User: How can a small helical binder fit a surface where greasy side chains lie among charges of both signs? The target is an LT_GEWL domain containing protein from an uncultured Caudovirales phage.

Target: MLSNRYNWFKRVGSVWPIDKGSSMNRYWTPGEPPLKLRGSIKTPKIINKILVLIIFIITNLGHPYAYAVSTYSQDRWKLYLHTKVISDKQYVCISRLWYLESRWNNKADNRKSTAYGIAQVLDTKTNDPFKQIDAGLRYIKHRYKGDGCKALEHHYNRGWY

Starting minibinder: DDDDDDEEDEKIEKLIEKAKRKARKAYDNGDDDDEVMDEIEKAYKKAAKAALKRLKKSKVPVIKRILKRASEEELIEQIVDMLARDV

Predicted complex (target, then binder):
Amino acid sequence: MLSNRYNWFKRVGSVWPIDKGSSMNRYWTPGEPPLKLRGSIKTPKIINKILVLIIFIITNLGHPYAYAVSTYSQDRWKLYLHTKVISDKQYVCISRLWYLESRWNNKADNRKSTAYGIAQVLDTKTNDPFKQIDAGLRYIKHRYKGDGCKALEHHYNRGWY
Amino acid sequence: DDDDDDEEDEKIEKLIEKAKRKARKAYDNGDDDDEVMDEIEKAYKKAAKAALKRLKKSKVPVIKRILKRASEEELIEQIVDMLARDV
């Protein structure tokens, strides 16, 4: 359900199911009607299934927390970091490091390199702040064995991490 | 740097890793049986509840501000989604 639930939400949000097959791209098929209701259109009872689906979507999307999630702020990105780094000490170190790097701007562009986004990882190609945080944590894991306070110290000493 | 905080943090991290292992195993095996999915969701909710209790003790001001802006139920669901993001 977790992977199917995640794909379900993505399909609703994008309205484009992935292609048929074993990959995640198989939920949308070009040879079928482009509508996400392909299977639901073929019988009179399909209307009831469409109504149940719409109610489920409204119930899940109309919740107050869904409304709060759709209005992103740096606070939500910082919460995400803290769920990935449970220690307050590590969180504070990494949060401060990325403030120095980007001021937590997911669109921060370094004019002298390919460093981009919150964590200023080289060759970052996405504006998605959560993917940027994940990449920054992978970098810290690789270079500093996951110790963000060591990364911050290096930045204090050398101006980069 | 309280020793109790370190032990609690390690326990929470173990709960998170347990949930991720269950999800990764099911994903790798293509196992989407309802009972398996319910066990995975339960494991993530357990980890998220523990993480939220820890976050309520945090002295970090931005975390305290976030916790005031949403209900406990909203935060648990958000944290579950956050923890499950990289499976």

Model: It has to cover nonpolar patches without burying unpaired charges. The structures and outcomes here are all computed, so experiments might tell a different story.

User: The first round edits the binder with Asp9Leu/Arg54Tyr. What happens?

Model: Asp9 rests on target Ile86, while Arg54 grazes Ile86 and Asp88. The variant is far less likely to bind, by the model, and has no reliable placement. Losing a positive charge near Asp88 may hurt, but either edit could be responsible.

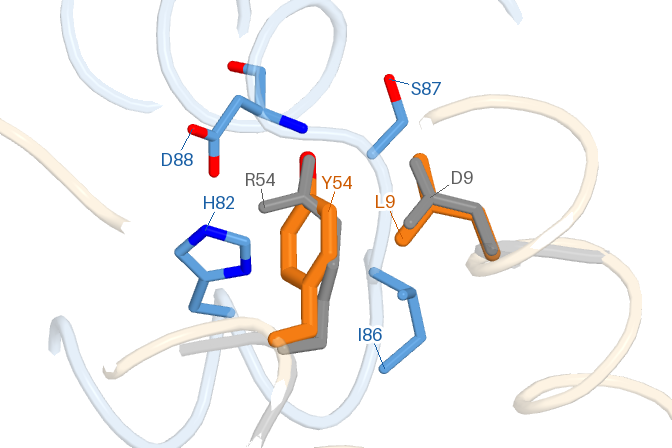
Asp9Leu/Arg54Tyr overlaid on the parent pose near target Ile86 and Asp88, with old side chains gray, new ones orange and target residues blue. Only one of the repeated predictions is pictured each time, with dashes for its possible hydrogen bonds; only those that persist from model to model count as bonds in the text.

User: And Ser58Thr/Gln78Trp?

Model: Loop residue Ser58 hydrogen-bonds to target Asp88, and Gln78, in helix 4, to target Arg76. The prediction is about level. Threonine's hydroxyl keeps the first bond, while tryptophan only brushes target Leu79. The parent sequence stays.

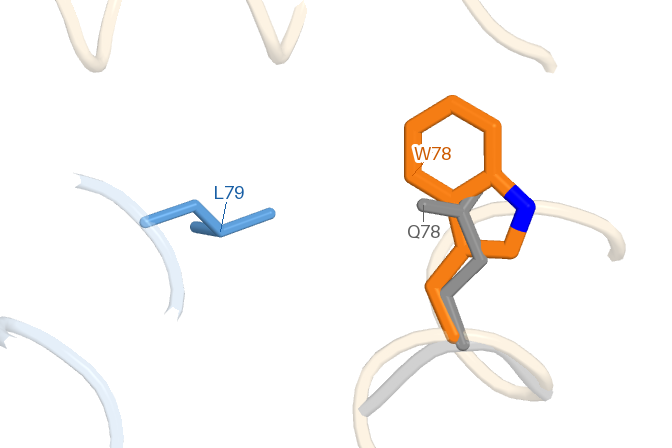
Gln78Trp beside target Leu79.

User: What about Ser58Arg/Glu74Trp?

Model: Ser58 bonds to target Asp88; Glu74 has no steady partner. This underperforms badly in silico, leaving no trustworthy pose. Arginine may be too long for serine's place, though tryptophan could also interfere.

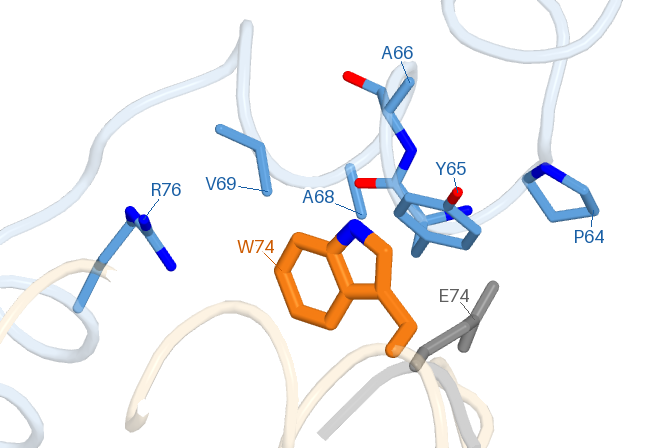
Glu74Trp overlaid on the parent pose near target Tyr65, Val69 and Arg76.

User: Met37Val/Ser58Lys?

Model: Met37 makes no lasting target contact, and Ser58 has its Asp88 bond. The pair comes out far behind in the prediction, with no dependable pose. Long cations may suit position 58 poorly despite the nearby acid, but neither is tested alone.

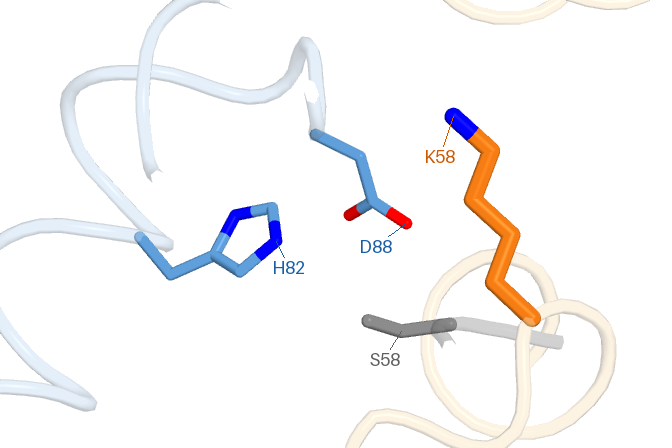
Ser58Lys overlaid on the parent pose near target His82 and Asp88.

User: How does Glu13Ala/Leu55Val fare?

Model: Glu13, in helix 1, lies against target Ile86, and Leu55, in helix 2, against target His82. By the model, binding is much less likely, and the placement is uncertain. Shortening both side chains probably removes useful packing.

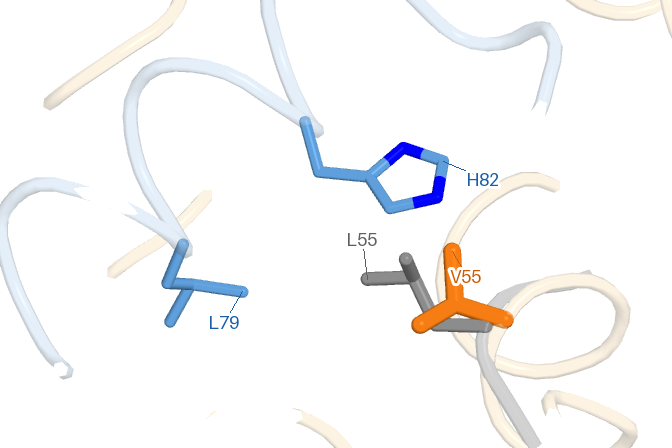
Leu55Val overlaid on the parent pose near target Leu79 and His82.

User: And Gln78Glu alone?

Model: Gln78 hydrogen-bonds to target Arg76. The variant outperforms in silico and becomes the parent sequence. The binder shifts, and glutamate only skims Arg76, so charge attraction is a plausible reason that the contacts don't establish.

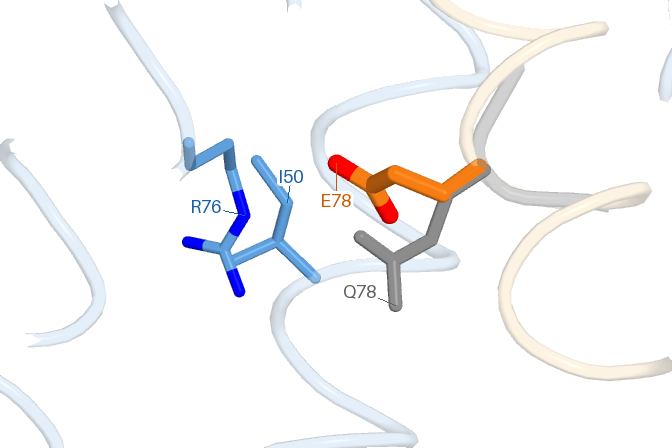
Gln78Glu with target Arg76 and Ile50.

User: What does Ile12Val/Ala51Phe do?

Model: Ile12 sits against target Ile86; Ala51, in helix 2, has no steady contact. This comes out ahead in the prediction and is carried forward. Val12 retains Ile86, while Phe51 spans target His82, Thr83 and Ile86. As the pose adjusts, binder Val60 gains target Asp88 and binder Met82 gains Thr83, while some packing on target Phe9 and Asp75 goes. The ring probably fills empty space, though its effect isn't isolated.

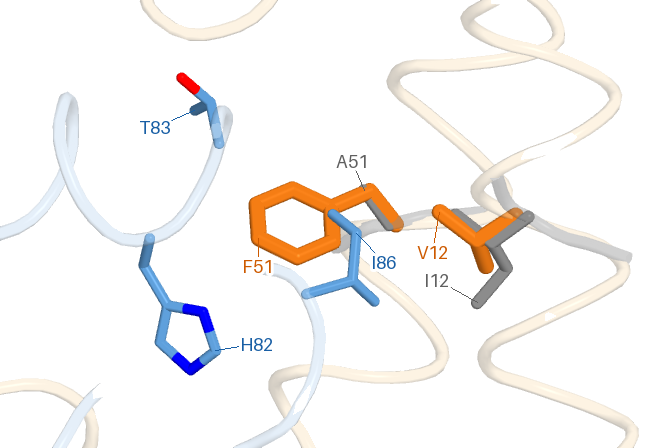
Ile12Val/Ala51Phe with target His82, Thr83 and Ile86.

User: Glu78Arg/Ile79Gln?

Model: Glu78 now forms a salt bridge with target Arg76, and Ile79 lightly touches target Leu79 and Thr83. In silico, the variant underperforms heavily and finds no convincing pose. Arginine probably repels Arg76, and glutamine may disturb nonpolar packing.

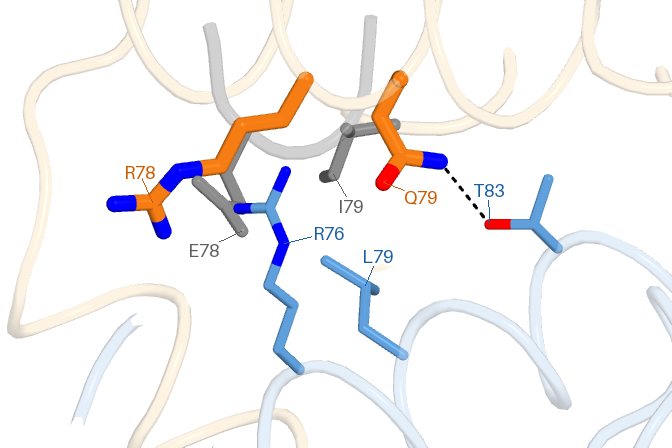
Glu78Arg/Ile79Gln with target Arg76, Leu79 and Thr83.

User: What about Tyr27Leu/Val60Ile?

Model: Tyr27 grazes target Arg5 and Phe9; loop residue Val60 leans on target Asp88 and Tyr91. The result is more likely to bind, by the model, and becomes the parent sequence. Leu27 has no steady contact, while Ile60 also reaches target Val92. In the shifted pose, binder Val62 meets target Asp75 and binder Asp86 meets Lys84, but Ser58 loses its bond. Isoleucine's extra carbon may improve the fit, though Leu27 could contribute.

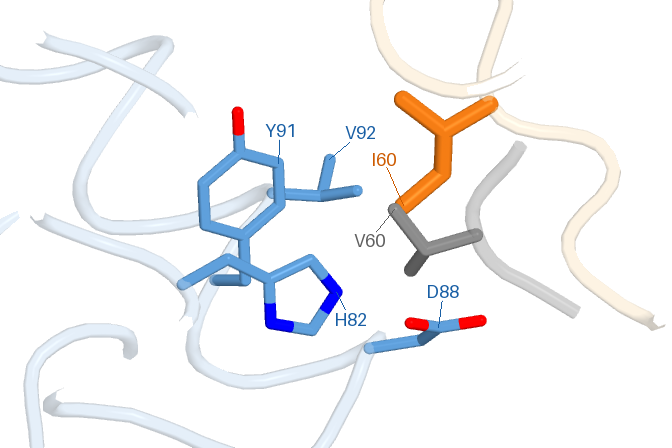
Val60Ile with target Asp88, Tyr91 and Val92.

User: Asp81Glu/Leu83Phe?

Model: From helix 4, Asp81 just reaches target Val12, and Leu83 brushes target Thr83. The prediction hardly moves, so neither is kept. Glu81 has no stable partner and Phe83 settles on Thr83. Target Lys84 gains a backbone hydrogen bond with binder Met82 but loses packing with binder Asp86, perhaps an even trade.

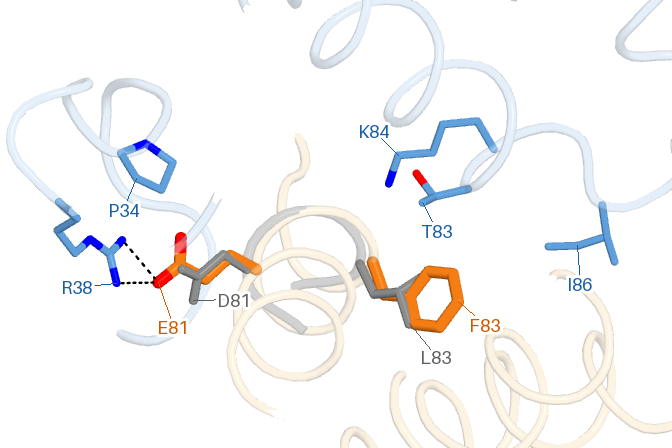
Asp81Glu/Leu83Phe near target Thr83, Lys84 and Ile86.

User: And Leu55Gln/Arg69Trp?

Model: Leu55 contacts target His82, and Arg69, in helix 3, target Tyr72. This comes out behind in the prediction. Both contacts persist, and Gln55 adds a hydrogen bond to His82, but binder Arg54 loses its bond to the backbone of target Ile86. Burying an amide may cost more than it returns, though tryptophan could share the blame.

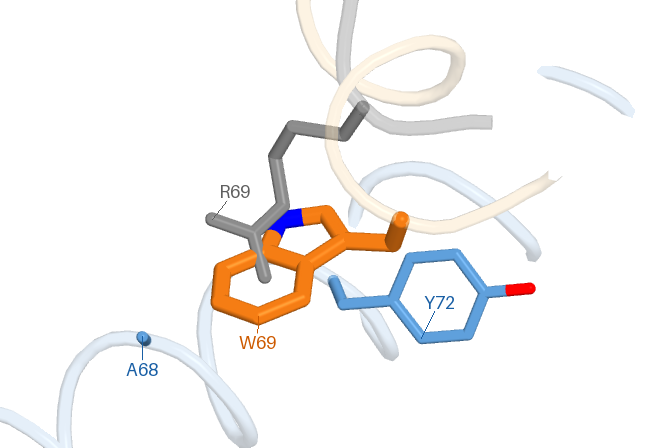
Arg69Trp with target Ala68 and Tyr72.

User: How about Ile63Glu?

Model: Ile63, in helix 3, also presses on target His82. The edit makes the design less likely to bind, by the model. Glutamate keeps that contact and adds a hydrogen bond, which probably cannot repay stripping water from a charge.

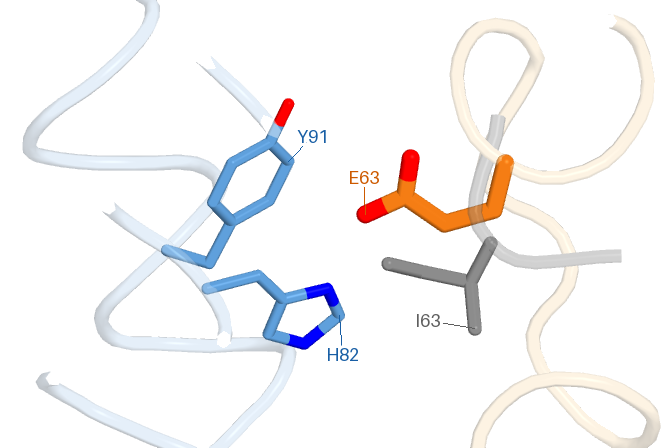
Ile63Glu with target His82 and Tyr91.

User: Glu41Lys/Leu83Phe?

Model: Glu41 has no regular target partner, and Leu83 skims target Thr83. The variant roughly ties in silico and is not kept. Lys41 also lacks a partner. Phe83 again covers Thr83, possibly offset by lost packing on target Leu79 and Lys84.

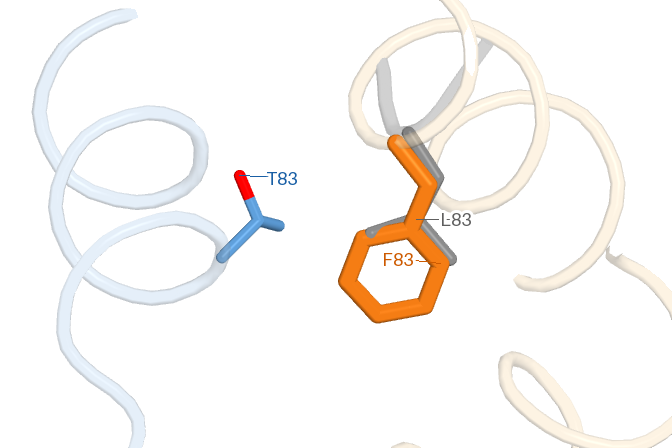
Leu83Phe beside target Thr83.

User: What does Met82Phe do?

Model: Met82 nestles among target Arg76, Leu79, Tyr80 and Thr83. Binding is about as likely, by the model, so methionine stays. The ring keeps those contacts and adds target Phe130, suggesting that either large nonpolar side chain suffices.

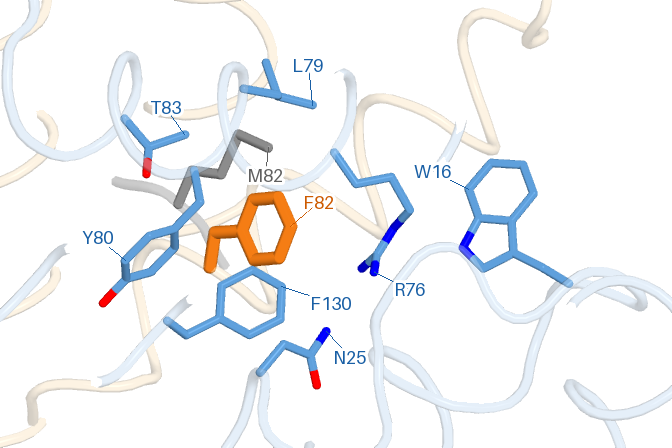
Met82Phe among target Arg76, Leu79, Tyr80, Thr83 and Phe130.

User: And Met82Phe/Leu83Phe together?

Model: Met82 occupies that same patch, with Leu83 at the edge of target Thr83. The prediction is again level, and the parent sequence stands. Phe82 adds target Phe130 and a backbone hydrogen bond to Lys84, and Phe83 lies on Thr83. Binder Asp86 loses its packing on Lys84, which may cancel the gains.

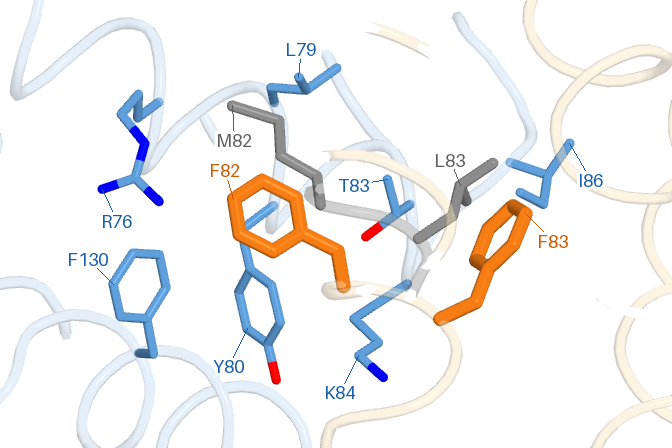
Met82Phe/Leu83Phe with target Tyr80, Thr83, Lys84 and Phe130.

User: Glu41Lys/Asp81Glu?

Model: Glu41 lacks steady contact, and Asp81 grazes target Val12. Performance in silico is essentially unchanged, so neither carries forward. Glu81 meets target Trp8 as the binder shifts, gaining contacts at target Arg5 and Phe9 but losing packing at Tyr72 and Lys84, apparently a balanced exchange.

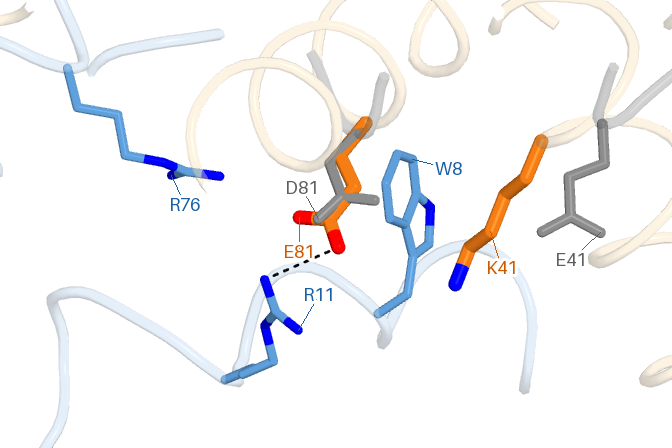
Glu41Lys/Asp81Glu with target Trp8, Arg11 and Arg76.

User: What about Ala70Asn/Asp81Glu?

Model: Loop residue Ala70 brushes target Val69, as Asp81 does Val12. This comes out about even in the prediction and is set aside. Asn70 has no lasting contact, and Glu81 now meets target Ile58. Its changing partners suggest that position 81 has no specific role.

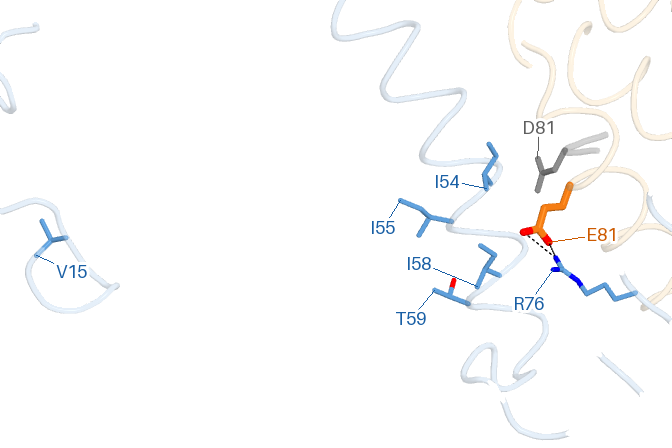
Asp81Glu near target Ile54, Ile55 and Ile58.

User: Which design is best overall?

Model: The one carrying Ile12Val/Tyr27Leu/Ala51Phe/Val60Ile/Gln78Glu. It has a confidently predicted interface and is far more likely to bind than the start, by the model.

Final sequence: DDDDDDEEDEKVEKLIEKAKRKARKALDNGDDDDEVMDEIEKAYKKAAKAFLKRLKKSKIPVIKRILKRASEEELIEEIVDMLARDV

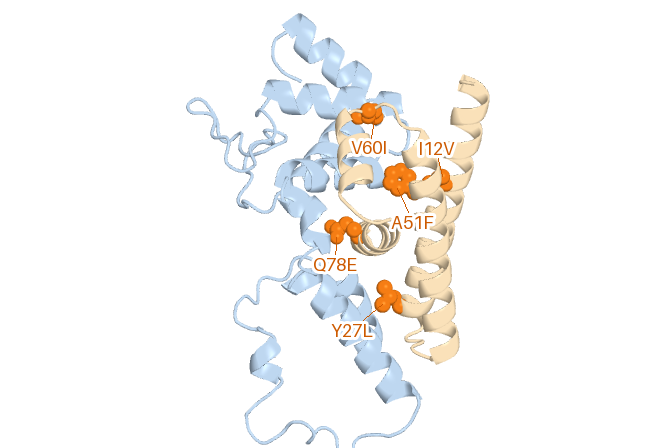
The final complex, with the target pale blue, the binder pale orange and the edited side chains as orange spheres.

User: So what does this target want from a binder?

Model: The predictions favor nonpolar cover over the target's Leu79, His82, Thr83 and Ile86, supplied by binder Val12, Ile16, Phe51, Leu55, Ile63, Ile66 and methionine or phenylalanine at 82. Binder Ile60 extends that cover to target Tyr91 and Val92. Around it they favor complementary charges: binder Glu78 with target Arg76, and binder Arg54, Arg65 and Arg85 with target Asp88, Asp75 and Asp128, respectively.

They disfavor glutamate at binder position 63, even with its hydrogen bond. Paired edits also caution, less firmly, against a smaller or polar residue at 55, long cations at 58, a positive charge at 78, and disturbing Asp9, Glu13, Arg54 or Ile79. Extra bulk at 81 to 83 brings no predicted gain.